Nanobody recognition of a DUF2442 domain

The surface covered by the nanobody, on a DUF2442 domain-containing protein from Verrucomicrobiales, consisted mainly of β-strands and nearby loops. Small nonpolar side chains lay among arginines on the strands, while the loops carried both acidic and basic groups. All structures and effects on binding described here were computed, not measured.

Target sequence: MSTTLDTTQPTLQDCEVACLRVTEDFRLSLRFRDGLVAELDFRDDLAEDHGPMSEPLRDPAYFAQVAIEDGVLVWPHGYDIDPVTLHTWARQGYIA

Starting nanobody sequence: QVQLVESGGGLAKPGGSLRLSCVATGTVSDIQLMGWYRQAPGKDRELVAEINRSGRTRYADSVKGRFTISRDDAKNAVYLQMSDLKSEDTAVYYCNIIILDPSGDYNIFIDYWGQGTRVTVSS

Predicted complex (target, then binder):
């Protein structure tokens, strides 16, 4: 018997970001490798103090410079978001 | 409605080359991602190469340095240049594109798949 499908946890490959669009200030539409599509709003999360690496993201023009590198969201100064965490946020529809 | 037409498959000898082409026709708008997948008999479909709208590429480890993906947005086309072909490259190759629904209120990503083009590498 082959256990090929629904595990309780997505694989790292499932959590790779395939497509990205910045739709409004701090708002991203995302498509993941496993087909999940969601929008996430980062405004409230970025207003909290998460240390100096996240601070540049508070500028909406800079936030919009996000790119996908090997399935991971990355900003020009090297800040990235763990893809498993991002996928979890996308699945639930909010950033926790 | 969008249709994808693949071409360029066929028989090659080890060390040979083939160039796959895929053209999207119909109501094509705002292509976000274009890619090639392959499926050998009895195996799962696997990503071979993809290229996003900014021109960034990604390749399966097994094809890095041998295959090159490119796109032509004016023709809504994606190409796979395959060099130094090996028997393990034998598969049906499928074109995939993801487009953005042009609705102003939606960020809907829509997938389209080709029917596949067969590549056989044998001595």
């Amino acid at each position: 018997m082959s256990t090929t499908l629904d595990t309780t946890q997505p694989t790292l490959q499932d959590c790779e970001v395939a497509c990205l669009r910045v739709t409004e200030d701090f708002r991203l539409s995302l498509r993941f490798r496993d087909g999940l599509v969601a929008e996430l709003d980062f405004r409230d999360d970025l207003a909290e103090d998460h240390g100096p690496m996240s601070e540049p993201l508070r500028d909406p023009a800079y936030f919009a410079q996000v790119a996908i590198e090997d399935g991971v969201l990355v900003w020009p100064h090297g800040y990235d978001i763990d893809p498993v965490t991002l996928h979890t946020w996308a699945r639930q529809g909010y950033i926790a | 409605q969008v249709q994808l037409v693949e071409s360029g498959g066929g028989l090659a000898k080890p060390g040979g080359s083939l160039r796959l082409s895929c053209v999207a026709t119909g109501t094509v708008s705002d292509i976000q991602l274009m890619g090639w997948y392959r499926q050998a008999p009895g195996k799962d479909r696997e990503l071979v190469a993809e290229i996003n709208r900014s021109g960034r590429t990604r390749y399966a480890d097994s094809v890095k340095g041998r295959f090159t993906i490119s796109r032509d947005d004016a023709k809504n086309a994606v190409y796979l240049q395959m060099s130094d072909l090996k028997s393990e490259d034998t598969a049906v190759y499928y074109c995939n594109i993801i487009i953005l629904d042009p609705s102003g209120d939606y960020n809907i990503f829509i997938d389209y798949w080709g029917q596949g083009t067969r590549v056989t590498v044998s001595s």

Residues are numbered sequentially along each chain, without an antibody numbering scheme. Each step made one or more replacements in the nanobody and compared the variant with the parent, the best design up to that point.

Step 1. The replacements I108P and F109W were made together in CDR3. The starting nanobody could not be placed reliably on the target, so neither original residue had known contacts. In the presence of the pair, predicted binding appeared enhanced, and the variant became the parent. W109 lay against target C19, L20, R21, S29, R31 and V37 and formed a hydrogen bond with that serine, while P108 grazed target R21, S29 and V37. The indole probably supplied a broad face and a hydrogen-bond donor, and proline may have steadied the loop, although their contributions were not separated.

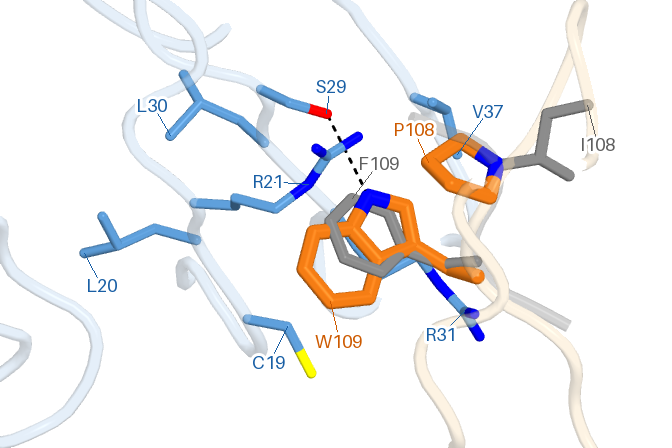
I108P and F109W near target C19, L20, R21, S29, R31 and V37, with old side chains in gray, new ones in orange and target residues in blue. Dashes in these pictures mark polar contacts in a single prediction; the description keeps to bonds found in a majority of the models.

Step 2. N107R replaced a CDR3 asparagine that rested against target V37. Taken alone, this variant was expected to bind less tightly than the parent, and it was dropped. It no longer settled into a dependable position. A long, positively charged side chain may have been a poor fit beside a valine, on a surface already rich in arginine.

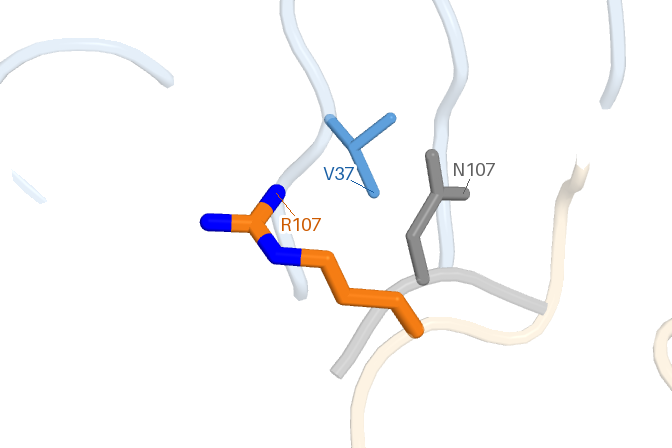
N107R beside target V37.

Step 3. I110P altered the next residue after the tryptophan in CDR3, an isoleucine with no lasting contact with the target. The computed result was much tighter binding, and the proline was carried forward. P110 itself only brushed target R31, but the backbone of W109 gained a hydrogen bond to that arginine, and binder D111 came to lie against it. Framework Y37 gained a hydrogen bond to target R33, while binder N107 eased away from target V37. Because proline restricts backbone rotation, it probably held the loop in a shape that presented its neighbors well.

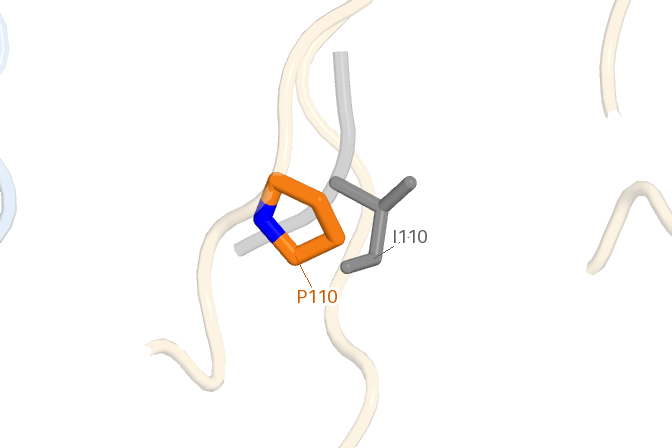
I110P, with no target residue close enough to be drawn.

Step 4. L100I and P108I were combined in CDR3, where the leucine had leaned on target R21 and the proline had lightly touched target S29 and V37. Per the model, binding moved sharply downward, and the parent was kept. No trustworthy arrangement of the complex emerged. Isoleucine branches closer to the backbone than leucine and lacks the ring of proline, so either replacement could have disturbed the loop despite remaining nonpolar.

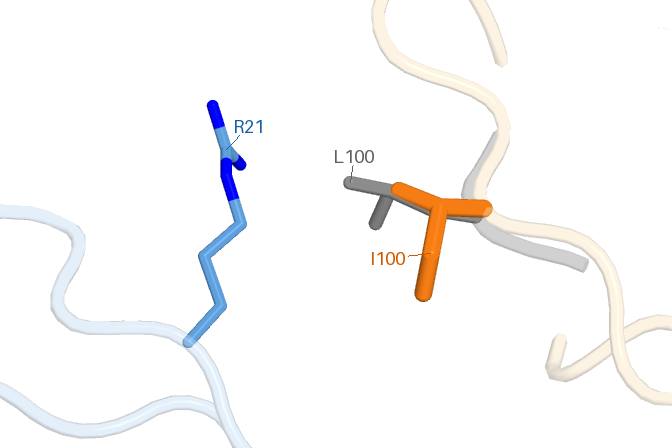
L100I, laid onto the parent's pose, beside target R21.

Step 5. R58L in CDR2 was joined by P102W, Y106R and D111P in CDR3. R58 had formed a salt bridge with target E16 and lain against target D70, close to the like charge of target R33. P102 and Y106 had skimmed target R21 and V37, respectively, and D111 had made a salt bridge with target R31. With these replacements, predicted binding appeared greatly diminished, and the set was rejected. The nanobody's position became uncertain. Removing charge pairs in separate parts of the interface was a plausible cause, but no single replacement could be blamed.

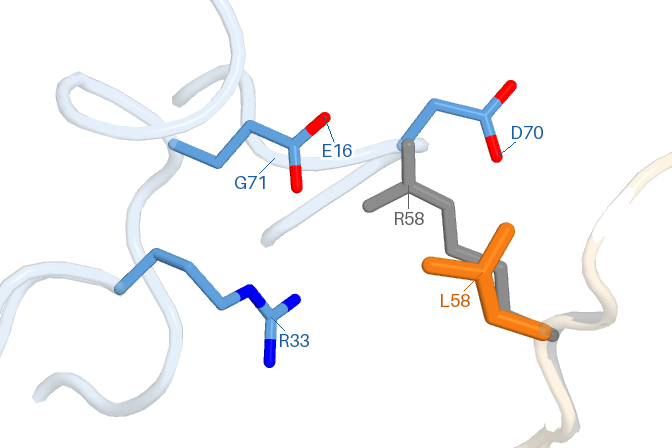
R58L, laid onto the parent's pose, with target E16, R33, D70 and G71.

Step 6. S54L exchanged a CDR2 serine that made no persistent contact with the target. On its own, the variant was predicted to bind about as tightly as the parent, which stayed in place. The leucine also remained clear of the target, suggesting that its added nonpolar surface had nothing to cover.

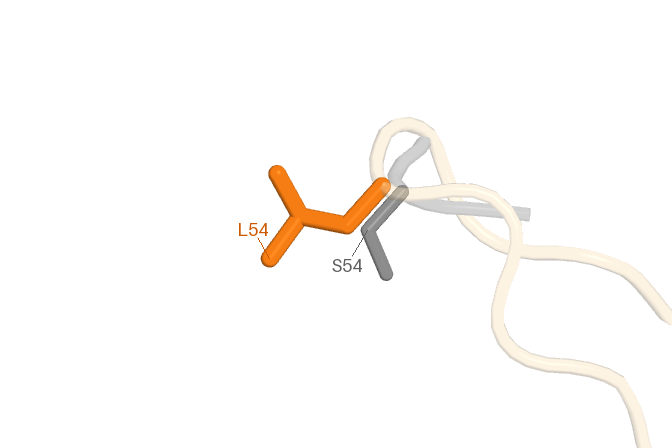
S54L, with no target residue within drawing range.

Step 7. L33G in CDR1 was paired with R56N in CDR2. The leucine had covered target A18 and C19, and the arginine had formed a salt bridge with target E69. The calculation gave much weaker binding, and neither replacement was kept. The variant had no well-defined placement. Glycine offers no side chain to cover a nonpolar patch and asparagine no charge to match a glutamate, though this step could not distinguish the two losses.

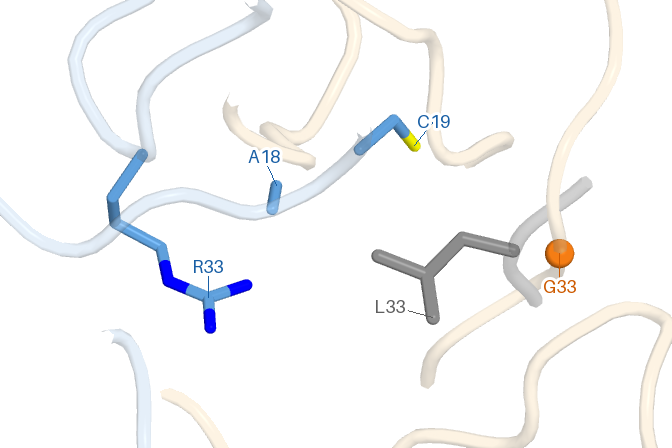
L33G, laid onto the parent's pose, with target A18, C19 and R33.

Step 8. I98M, L100K, P102E and Y106F all fell in CDR3. I98 had nestled against target C19 and R31, and L100 against target R21, while P102 and Y106 had only glancing contact with target R21 and V37, respectively. Modelled binding fell far below that of the parent, and the variant was discarded. Its contacts could not be assigned with confidence. Lysine may have brought repulsion where leucine had met the arginine, and flexible methionine may have fitted less snugly than isoleucine, but the other replacements could also have contributed.

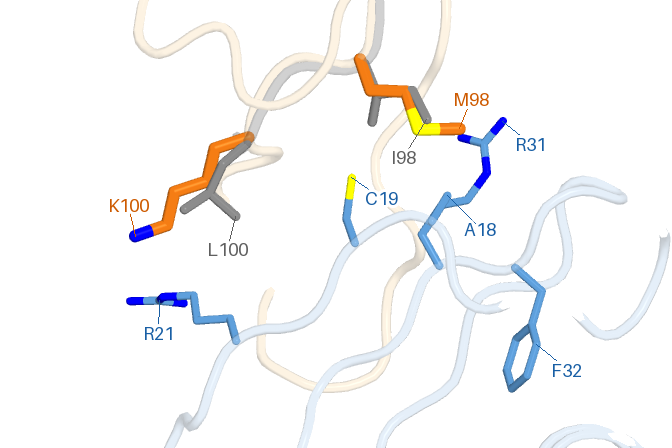
I98M and L100K, laid onto the parent's pose, near target A18, C19, R21, R31 and F32.

Step 9. S29F in CDR1, R53N and S54L in CDR2, and P102K in CDR3 were introduced together. Of the old residues, only P102 reached the target, just touching R21. In their presence, predicted binding appeared enhanced, and all were carried into the new parent. K102 lay along target R21 despite their like charges, the other new residues made no regular contact, and binder R56 lost its salt bridge with target E69. The lysine's hydrocarbon stem may have added useful packing, but the contacts did not clearly explain the gain. S54L had been neutral in step 6, and the others were not tested singly.

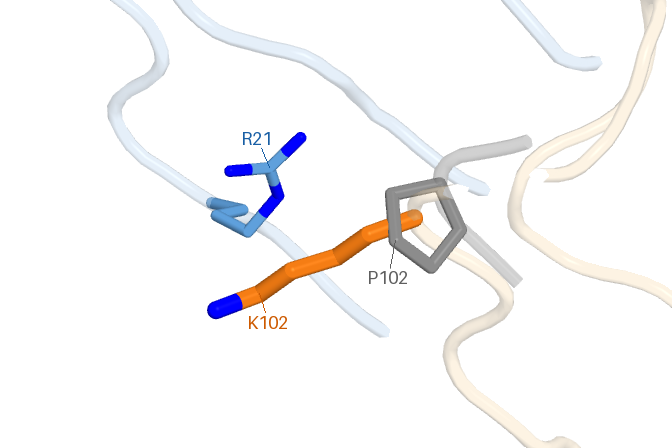
P102K beside target R21.

Step 10. D111Q changed the CDR3 aspartate that lay against target R31 and formed a salt bridge with it. By itself, this replacement was expected to loosen binding, so the aspartate was retained. Q111 still rested on the arginine and made a hydrogen bond to it. A neutral amide thus preserved the contact but apparently could not make up for the lost attraction between opposite charges.

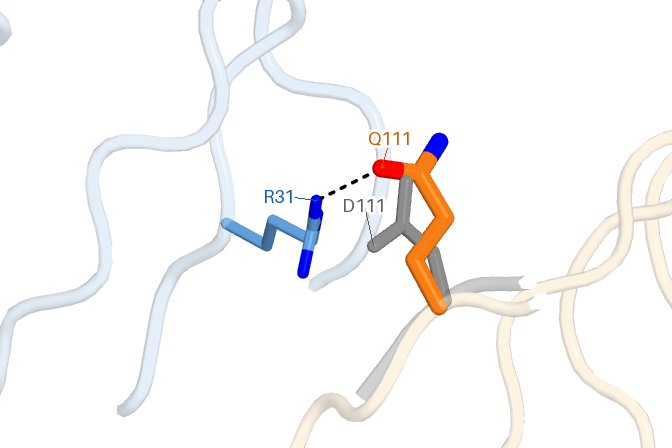
D111Q beside target R31.

Step 11. G104N, D105P, Y106V and W109F were made in CDR3. The first three positions had no stable contacts, whereas W109 spanned target C19, L20, R21, R31 and V37, with hydrogen bonds to target S29 and, through its backbone, R31. Computed binding was weaker, and the parent stood. N104 and P105 stayed off the target, and V106 grazed target V37. F109 kept the backbone bond but lost the bond to S29 and the packing against R21 and V37, while binder L33 slipped off target C19. The smaller ring was the likeliest cause, though it was not isolated here.

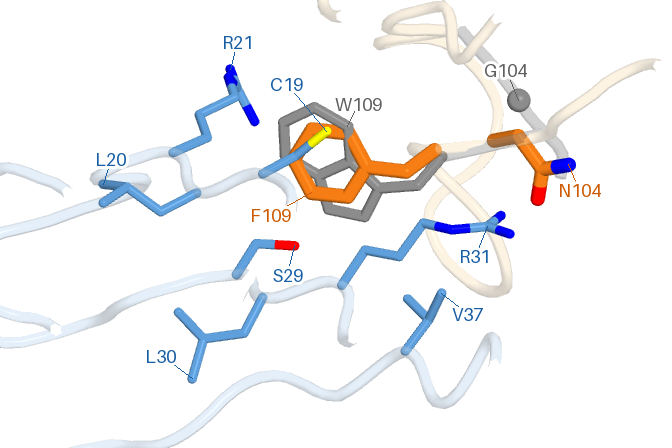
W109F and G104N, with target C19, L20, R21, S29, L30, R31 and V37.

Step 12. L33T in CDR1 and R56L in CDR2 accompanied K102E and N107D in CDR3. L33 had covered target A18 and C19, and K102 had lain along target R21; R56 and N107 had only brushed target E69 and V37, respectively. In the model, binding moved steeply downward, and the set was abandoned. No convincing binding geometry was found. Glutamate might have been expected to suit the arginine, but any such benefit was outweighed, perhaps by the shorter, more polar threonine or by an altered CDR3 shape.

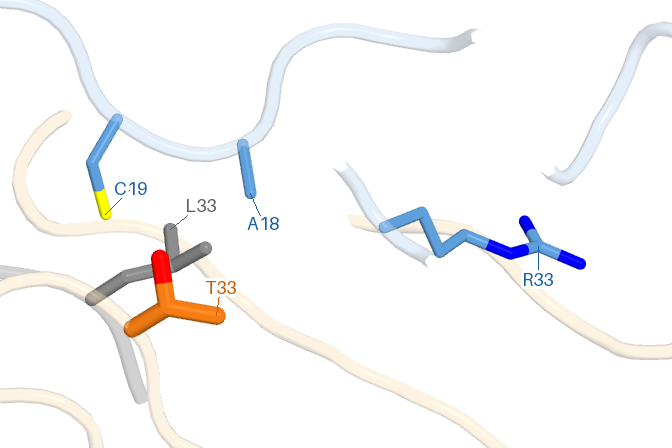
L33T with target A18, C19 and R33.

Step 13. L33G was made alone, removing the CDR1 side chain that sat over target A18 and C19. With glycine there, predicted binding appeared severely diminished, and the leucine stayed. The nanobody again lacked a reliable placement. This suggested that covering the small nonpolar patch helped to anchor it, although added loop flexibility may also have mattered. The same replacement could have sufficed for the decline in step 7.

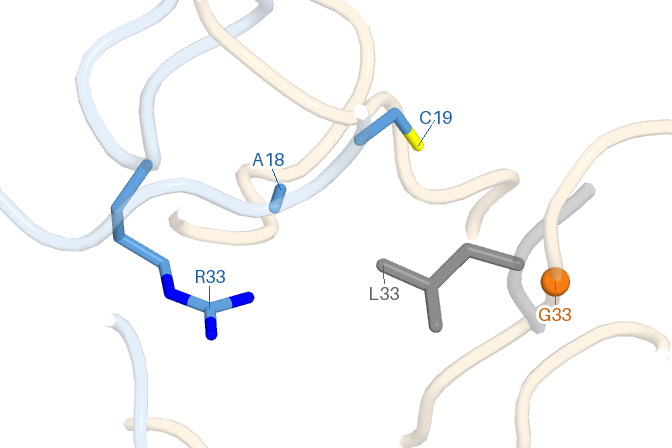
L33G alone, laid onto the parent's pose, near target A18, C19 and R33.

Step 14. N107G replaced the CDR3 asparagine, which in this parent made only slight contact with target V37. The single variant was predicted to bind far less tightly and was not kept. G107 did not engage the target, and binder K102 lost its packing against target R21. So small a direct contact hardly explained so large an effect. Since arginine had also fared poorly here, asparagine may have supported a particular loop conformation.

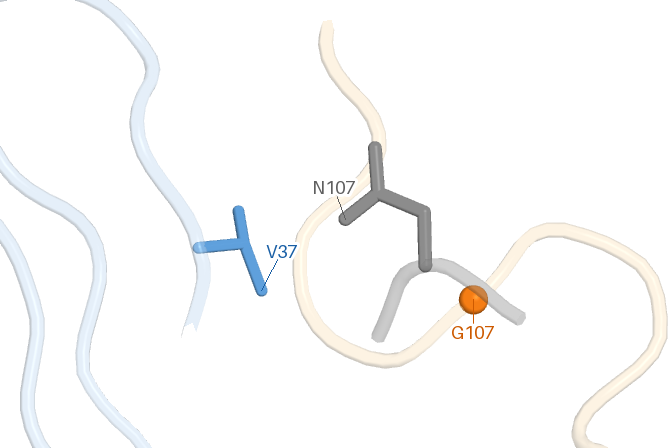
N107G beside target V37.

Step 15. W109F was made alone, at the CDR3 residue that stretched across the target's strands and hydrogen-bonded to target S29 and R31. The computation indicated weaker binding, and tryptophan was retained. As in step 11, F109 lay against target C19, L20, S29, L30 and R31 and kept its backbone bond, but no longer packed against R21 or V37. Binder L33 again lost target C19. Phenylalanine is smaller than tryptophan and has no ring donor for the serine, which probably accounted for the decline.

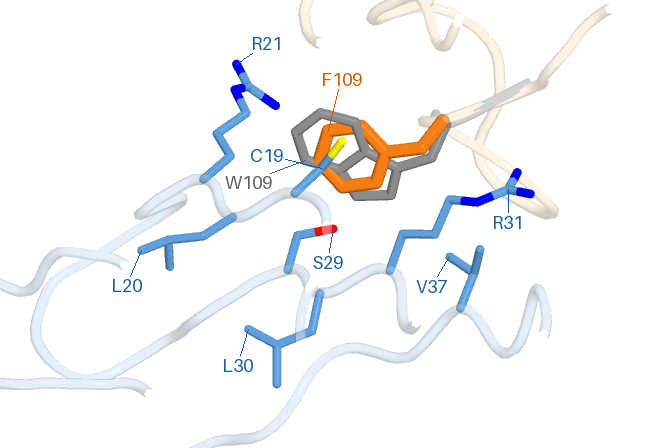
W109F among target C19, L20, R21, S29, L30, R31 and V37.

Step 16. D105S and Y106V changed adjacent CDR3 residues, neither of which was in sustained contact with the target. Modelled binding moved neither appreciably up nor down, and the parent was unchanged. The new side chains likewise found no steady partners. This stretch seemed to tolerate the loss of both a charge and an aromatic ring, in keeping with its place outside the interface.

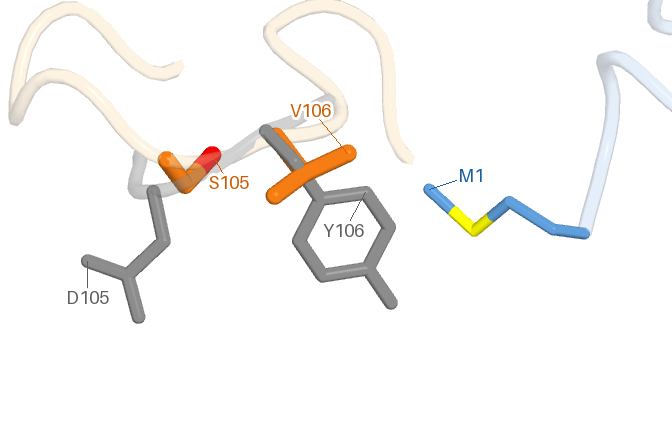
D105S and Y106V, with target M1.

Step 17. P108W and W109Y were combined in CDR3. The proline had rested on target V37, beside the tryptophan's broad contact running from target C19 to V37. In the presence of both, predicted binding appeared greatly diminished, and both were rejected. W108 made no lasting contact. Y109 preserved the hydrogen bonds to target S29 and R31 but lost target L20 and R21. Binder Q32 gained contact with target C19, while L33, I98 and K102 lost their packing against target C19, R31 and R21, respectively. Hydrogen bonding was apparently not enough when the surrounding fit shifted, whichever replacement shifted it.

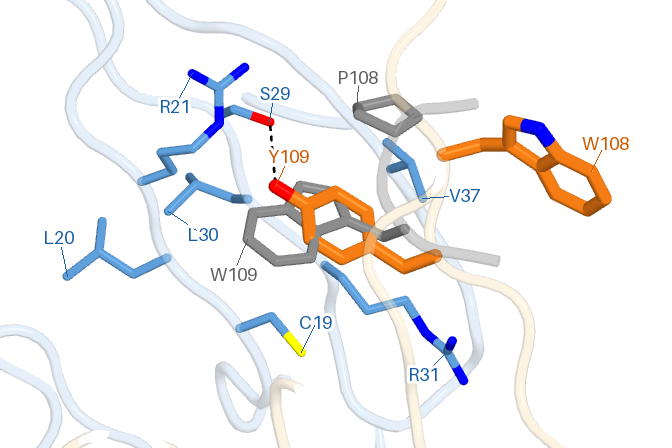
P108W and W109Y, with target C19, L20, R21, S29, L30, R31 and V37.

Step 18. L33F in CDR1 and E50L in CDR2 were combined with P108S and W109R in CDR3. L33 had covered target A18 and C19, E50 had formed a salt bridge with target R33, P108 had met target V37, and W109 had lain across the strands. The variant was expected to bind much less tightly than the parent and was set aside. It could not be positioned with any assurance. Placing an arginine between target R21 and R31 was probably unfavorable, as was losing the glutamate's charge, but the individual effects were unresolved.

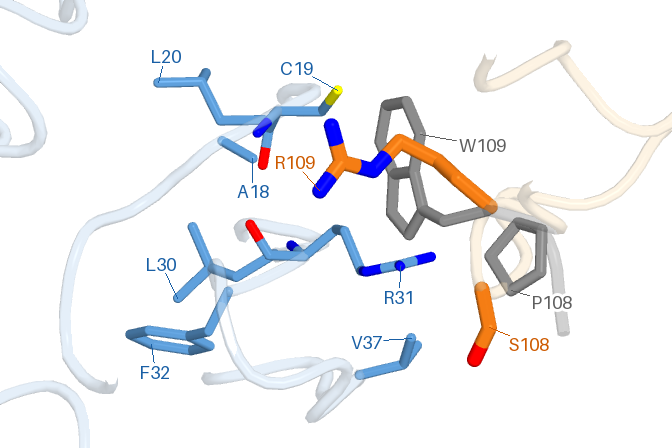
P108S and W109R, laid onto the parent's pose, near target A18, C19, L20, L30, R31, F32 and V37.

The best design overall was the parent established in step 9, carrying S29F, R53N, S54L, P102K, I108P, F109W and I110P. Its predicted binding was far better than that of the starting nanobody, although the modelled interface was only moderately certain.

Final nanobody sequence: QVQLVESGGGLAKPGGSLRLSCVATGTVFDIQLMGWYRQAPGKDRELVAEINNLGRTRYADSVKGRFTISRDDAKNAVYLQMSDLKSEDTAVYYCNIIILDKSGDYNPWPDYWGQGTRVTVSS

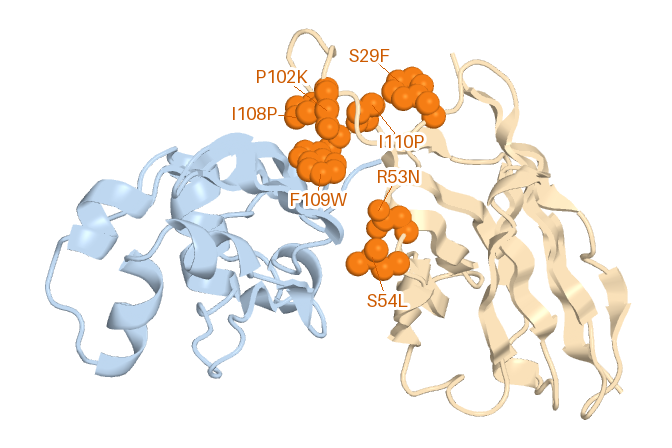
The final complex, with the target in pale blue, the nanobody in pale orange and side chains that differ from the start as orange spheres.

Against this target, the predictions favored a nonpolar center held in a well-defined loop. Tryptophan at binder position 109 covered the strands and hydrogen-bonded to target S29 and R31, flanked by prolines at 108 and 110, with asparagine preferred at 107. Leucine at 33 covered target A18 and C19, and aspartate at 111 supplied a negative charge for target R31. Other supporting contacts were not tested singly: I98 against target C19 and R31, L100 and K102 along target R21, E50 and Y37 at target R33, and R58 in salt bridges with target E16 and D70. Binder positions 54, 105 and 106 tolerated some change. The predictions argued against glycine at 33 or 107, arginine at 107, a smaller ring at 109 and a neutral amide at 111, and every variant that replaced several interface residues at once fared much worse.